Mutating a minibinder against a fungal DUF6593 protein

The target is a DUF6593 domain-containing protein from Agaricomycetes: MLPTLGMPYFLEDKSGTLLGSEFVDVNDRMRLGFRCTLRDVHRTAYMIYDLTMPSQGAYSFPVATLDYGANNALGTVIFSGRGSMPMSQYLSKMSPFGSSKNRKFIASDGQEYRWSWRGRENFEWMCLNASGYLVAYYNLKLAGEPPYPGSSGCMLTVDESYPHLAVELLTSLLIMRHIAEHNL

The starting design is a 65-residue minibinder: SEVKKQRLRRGFFQLPSPQKEYYLSQVKEKAKSGGSPEEVREAAKEIFSPFGLSTEEFYEFLEKL

Structure prediction before any mutation:
């Protein structure tokens, strides 16, 4: 049976910043959020939430946690049901001398994925699987586009076949953007 | 709504070229299999209207291929 043509998940980024946001599918099939839950001189922590079912309480239990060290240093990522690991182990550079903005990770499906920065014109972040297939990407609002009410105009697009990785794709994207923001 | 259609159209045009070409190939395949102009038009509508594309936008996109 041929697969039915599906619809990518177009997750609009409400804020466009790393300080907190919601990522809402244009077709309302998914809603993810993150917010700062701790900030002091020694660390900054964010929690990621699956908000797709709003009747369950907006921020009941995080599905992932980002725990950055002092001076925005990389720290620990925690996935509910998978435990914790150092961010630099989770998202490792492609080579010791390679770009910090080009990193790979093993997802919960046991497969390897890679984030790269501006690997193609108009793509700020691209995530490829091991076969080179683009499974997700994050784009900024383009200059000259009209305002998008209730949104930043930035968007995380997840392939129709990869919604089961959406939390992990958002979590890893946020770490990659943090690396770029702080030149780590 | 028109806002939703605008956002879906934006999402479509951001798609990588191979994925855009995949959607278009389904319309082209209908035409090559001897589909009437009406059958081809209905196939195009079914594939592209979920992305909020108008008939004019569809034909403009076809000309670029």
């Amino acid at each position: 049976m041929l697969p039915t043509l599906g619809m990518p998940y177009f997750l609009e980024d409400k804020s466009g910043t790393l300080l907190g946001s919601e990522f809402v599918d244009v077709n309302d099939r998914m809603r993810l959020g993150f917010r700062c839950t701790l900030r002091d001189v020694h660390r900054t922590a964010y929690m990621i939430y699956d908000l797709t079912m709003p009747s369950q309480g907006a921020y009941s239990f995080p599905v992932a946690t980002l725990d950055y060290g002092a001076n925005n240093a990389l720290g620990t990522v925690i996935f509910s049901g998978r435990g914790s690991m150092p961010m630099s182990q989770y998202l490792s550079k492609m080579s010791p001398f390679g770009s910090s903005k080009n990193r790979k990770f093993i997802a919960s499906d046991g497969q390897e994925y890679r984030w790269s920065w501006r690997g193609r014109e108009n793509f700020e972040w691209m995530c490829l699987n091991a076969s080179g297939y683009l499974v997700a990407y994050y784009n900024l609002k383009l200059a000259g586009e009209p305002p998008y009410p209730g949104s930043s105009g930035c968007m995380l697009t997840v392939d129709e076949s990869y919604p089961h990785l959406a939390v992990e794709l958002l979590t890893s994207l946020l770490i990659m953007r943090h690396i770029a923001e702080h030149n780590l | 709504s028109e806002v939703k259609k605008q956002r879906l159209r934006r999402g479509f045009f951001q798609l990588p070229s191979p994925q855009k070409e995949y959607y278009l190939s389904q319309v082209k395949e209908k035409a090559k299999s001897g589909g009437s102009p009406e059958e081809v038009r209905e196939a195009a509508k079914e594939i592209f209207s979920p992305f909020g594309l108008s008939t004019e936008e569809f034909y403009e996109f076809l000309e670029k291929l």

The site combines strands, which carry the target's Phe10, Glu12 and Tyr137, with neighbouring loops. On the binder's first helix, Lys4 meets the target's Val26 and Asn27, Leu8 rests on Phe10, and Arg7 and Arg10 pair with Glu12 and Glu145. In the following binder loop, Leu15 also touches the target's Phe10, while Pro16 sits against Leu134 and Tyr137. The second and third helices cover the target's N-terminal stretch around Leu5 and Met7.

All structures and outcomes here are computed predictions, untested by experiment. Each variant is built on the best design so far, called the baseline, and compared with it.

P18E is predicted to outperform the starting design in binding the target. Pro18, in the binder's second helix, has no stable contact, whereas glutamate forms a salt bridge with the target's Arg120. The binder's Tyr22 also gains a hydrogen bond to the target's Pro3 backbone. The new charge pair probably accounts for the gain, and P18E joins the baseline.

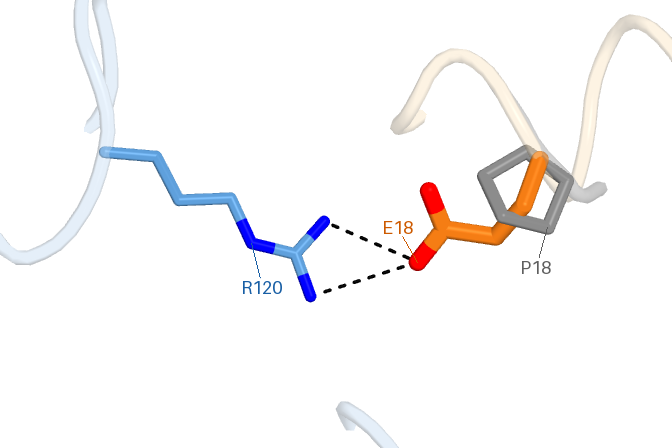
P18E, with the old side chain in gray, the new one in orange and the target's Arg120 in blue. Here and below, any dashes link polar atoms that lie close in one sampled model; the text goes by what most predictions agree on, which may be fewer bonds.

R10E likely disfavors complex formation, by a wide margin. The binder's Arg10 forms a salt bridge with the target's Glu145 and hydrogen bonds to Tyr148 and the Gly153 backbone. Glutamate keeps a bond to Tyr148 but puts a negative charge beside Glu145, presumably turning attraction into repulsion. Arg10 stays.

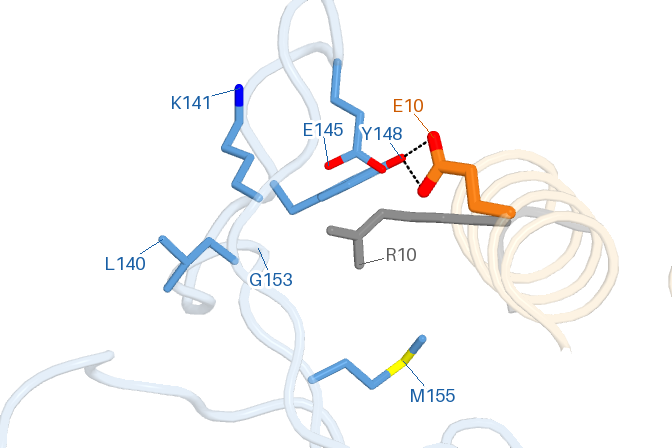
R10E among target residues including Glu145, Tyr148 and Gly153.

With S54T, binding should persist about unchanged. Neither serine nor threonine at this binder loop position engages the target consistently, and the mutation is not kept.

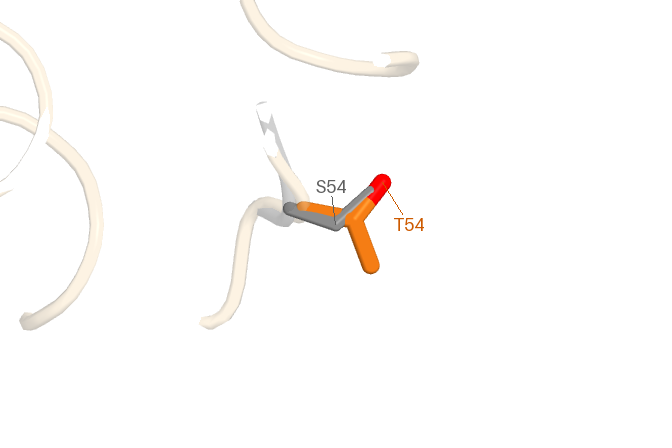
S54T, with no target residue close enough to draw.

For K4F+P16W, modelled binding drops sharply. In the baseline, Lys4 hydrogen bonds to the target's Asn27, and Pro16 nestles against Phe123, Leu134 and Tyr137. The large aromatic replacements may not fit, but the variant cannot be placed reliably on the target, so contacts cannot explain the loss. Both are discarded.

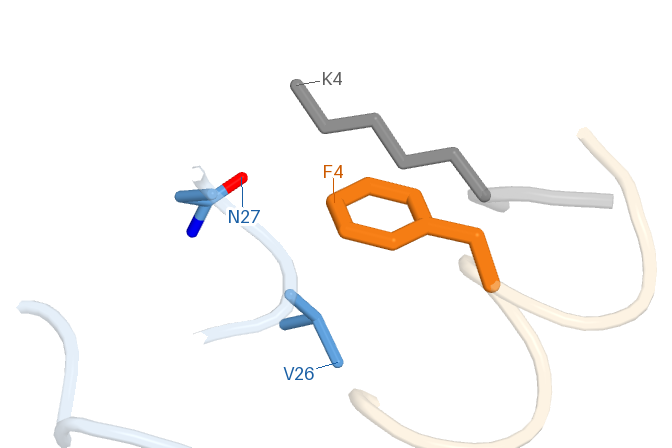
K4F beside the target's Val26 and Asn27.

G11A+Y22F is predicted to underperform the baseline. In the first helix, alanine presses against the target's Phe10 and Met155, which glycine only grazes. In the second, removing the Tyr22 hydroxyl removes its bond to the target's Pro3 backbone, and the ring leaves Leu2. The binder's Phe51 also loses the target's Pro8. Either mutation could be responsible, and neither is kept.

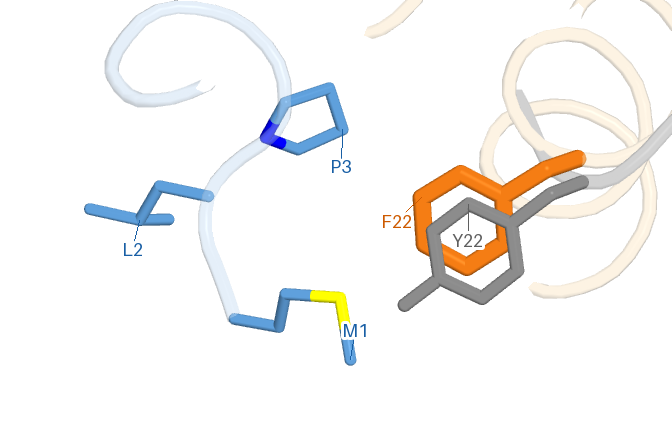
Y22F near the target's Met1, Leu2 and Pro3.

Q19K+Y22Q likely favors complex formation. Gln19, in the second helix, only brushes the target, but lysine forms salt bridges with its Asp159 and Glu160 and a hydrogen bond to Tyr133. The binder's Gln22 settles against the target's Leu5, giving up tyrosine's contacts with Leu2 and Pro3. The binder's Gln26 takes over the Pro3 backbone bond, and its Gln14 gains one to the target's Asn139. Matching the acidic patch is a plausible cause, though the two mutations cannot be credited separately. The baseline becomes P18E+Q19K+Y22Q.

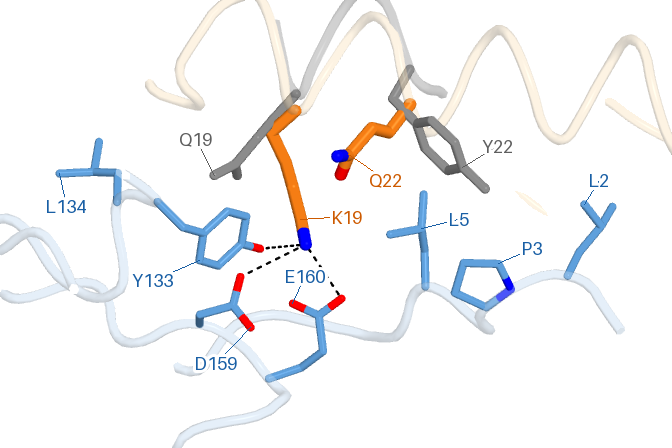
Q19K+Y22Q with target residues including Leu5, Tyr133, Asp159 and Glu160.

When R7Y+P16A is applied, binding should weaken. Tyr7 makes new hydrogen bonds to the target's Ser151 and Gly153 backbone, but forfeits arginine's salt bridge with Glu12 and bond to the Pro149 backbone. Ala16 only skims the hydrophobic patch that proline covers, and the binder's Lys4 trades the target's Asn27 for Asp28. The new contacts apparently do not repay the losses, so the baseline stands.

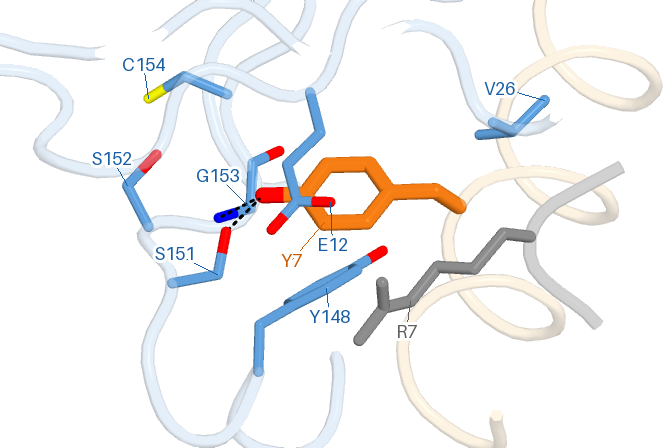
R7Y among target residues including Glu12, Tyr148, Ser151 and Gly153.

With K30F+E42A, computed binding holds steady. These positions, in the binder's second and third helices, make no lasting target contact before or after mutation. Neither change is adopted.

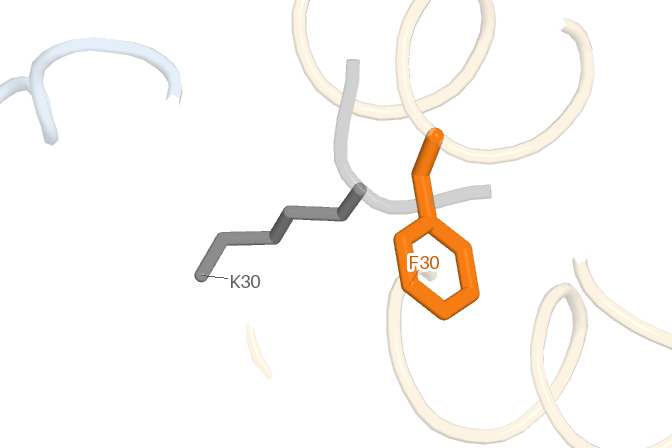
K30F, with no target residue near enough to show.

Q6R is predicted to roughly match the baseline. Gln6, in the first helix, has no stable partner, while arginine hydrogen bonds to the target's backbone at Pro146 and Pro147. However, the binder's Arg10 loses its salt bridge to Glu145 and its bond to Tyr148 on that same target loop. Gain and loss may cancel, and Gln6 stays.

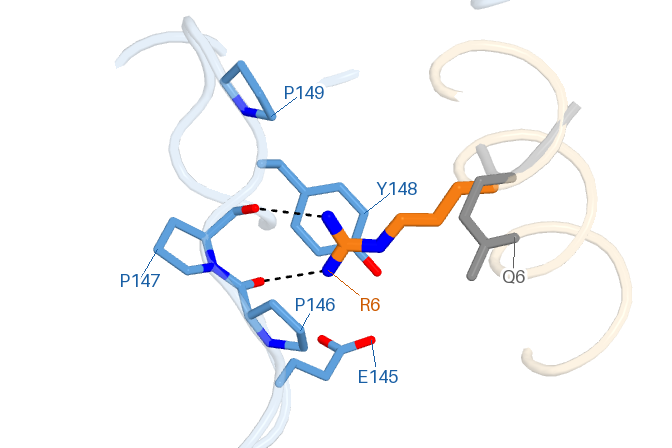
Q6R beside the target's Glu145 through Pro149.

K30F alone likely leaves complex formation unaffected. Here the ring reaches the target's Leu2, a contact that lysine lacks, but this seems to add little and is not carried forward.

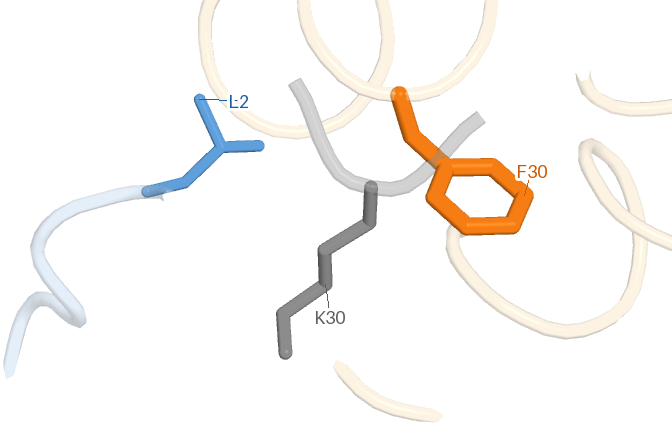
K30F next to the target's Leu2.

With Q6R+A44I, binding should stay about the same. The binder's Arg6 again bonds to the target's Pro146 and Pro147 backbone, and Arg10 again lets go of Glu145, this time pairing with the target's Glu12. Position 44, in the third helix, has no steady contact as either residue. This looks like another even trade, and neither mutation is kept.

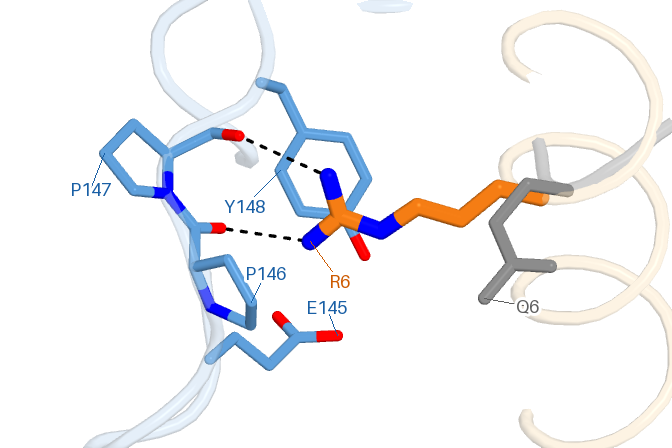
Q6R with the target's Glu145, Pro146, Pro147 and Tyr148.

For K30F+L62K, modelled binding is essentially level. The binder's Phe30 merely grazes the target's Met1, and position 62, in the fourth helix, stays off the interface. The binder's Gln26 adds contacts with the target's Thr4 and Leu5 to no evident benefit, so the baseline is unchanged.

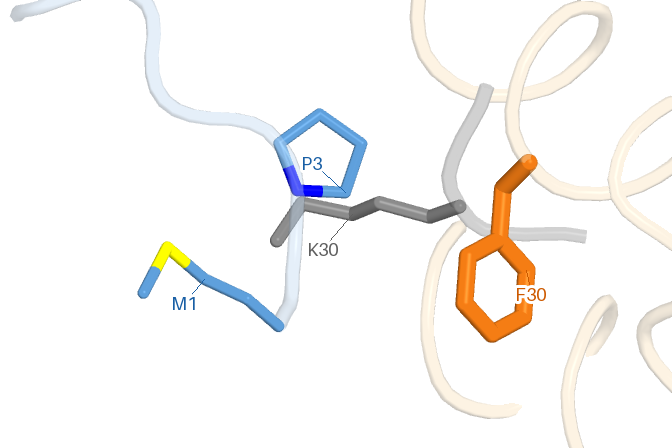
K30F near the target's Met1 and Pro3.

E18Y+F51I is predicted to bind far more weakly than the baseline. Tyr18 leans on the target's Tyr133 in place of the salt bridge to Arg120. In the binder's third helix, Phe51 spans the target's Met7, Pro8 and Phe10, whereas the smaller isoleucine reaches only Met7. Losing a charge pair and broad hydrophobic contact together may explain the size of the drop. Both mutations are dropped.

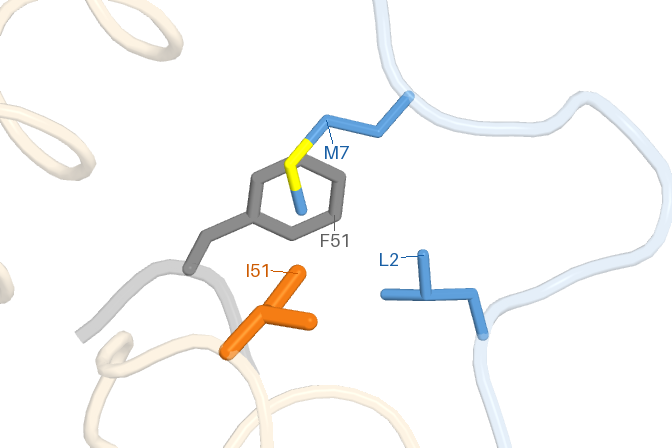
F51I near the target's Leu2 and Met7, with the old binder laid onto the new pose.

P50V likely disfavors complex formation. Valine, in the third helix, makes fuller contact with the target's Met7 than proline does, but the binder's Lys19 and Gln26 lose their hydrogen bonds to the target's Tyr133 and Pro3. The mutation may shift how the binder sits. Pro50 stays.

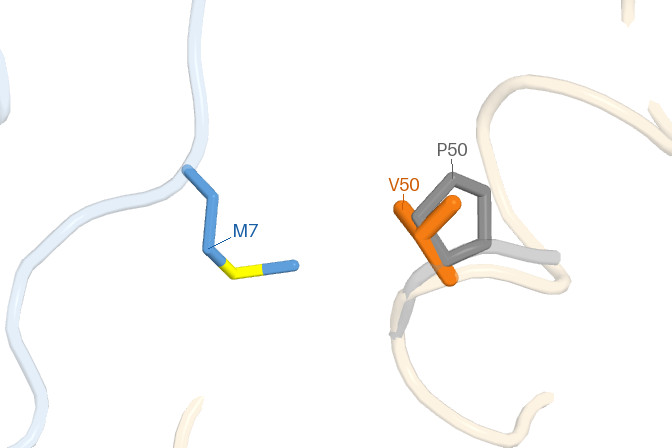
P50V beside the target's Met7.

When G11A+E18P is applied, binding should weaken. Restoring Pro18 removes the salt bridge to the target's Arg120, undoing an earlier gain. Ala11 again presses on the target's Phe10 and Met155, and the binder's Phe51 again loses Pro8. The added methyl may nudge the binder out of place, though G11A is never tested alone. Neither is kept.

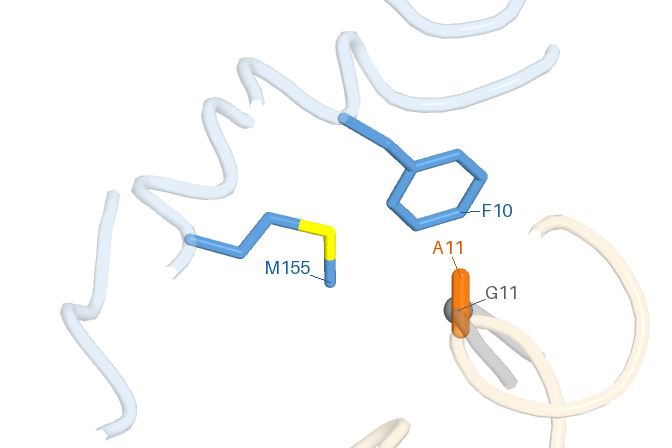
G11A with the target's Phe10 and Met155.

With R7V+Q22Y, computed binding falls. Val7 still touches the target's Glu12 and Val26 but cannot supply arginine's salt bridge or its bond to the Pro149 backbone. Tyr22 scarcely reaches the target's Leu5, and the binder's Lys19 and Gln26 lose hydrogen bonds. Either change could contribute, and the baseline stands.

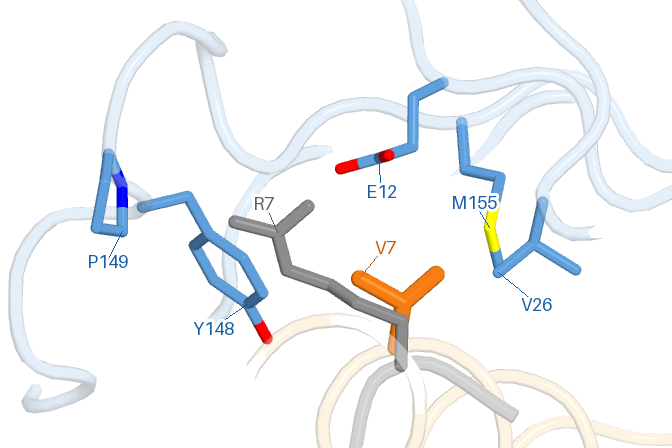
R7V among target residues including Glu12, Val26 and Tyr148.

The best design is P18E+Q19K+Y22Q, which has a confidently modelled interface and is predicted to bind far better than the start: SEVKKQRLRRGFFQLPSEKKEQYLSQVKEKAKSGGSPEEVREAAKEIFSPFGLSTEEFYEFLEKL

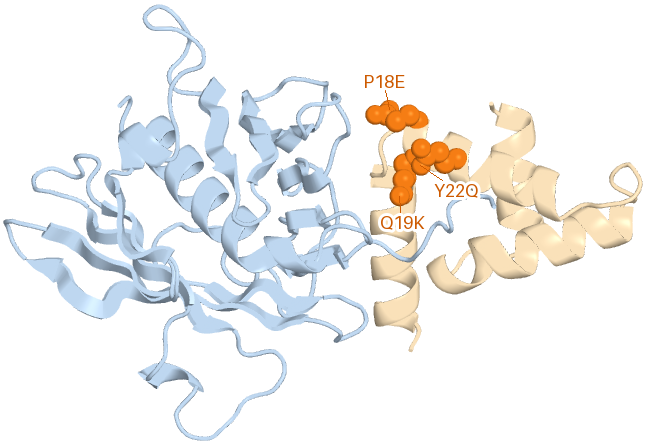
The final complex, with the target in pale blue, the binder in pale orange and the side chains of P18E+Q19K+Y22Q as orange spheres.

Against this target, the predictions favor complementary charges around a hydrophobic centre. That means arginine at binder positions 7 and 10 for the target's Glu12 and Glu145, glutamate at 18 for Arg120, and lysine at 19 for Asp159 and Glu160, accompanied by glutamine at 22. The evidence is cleanest at positions 10 and 18, each mutated alone.

The favored design also keeps Leu8, Leu15 and the aromatic Phe51 against the target's Phe10, a compact Pro16 on the Phe123, Leu134 and Tyr137 patch, and a hydrogen-bonding Lys4 by the target's Asn27. The predictions argue against an acid at binder position 10 and valine at 50. Less certainly, since these come in pairs, they argue against aromatics at 4 and 16 and against replacing Arg7, Gly11 or Phe51. The mutations tried at 6, 30, 42, 44, 54 and 62 make little predicted difference, and a new contact is best judged alongside the contacts it displaces.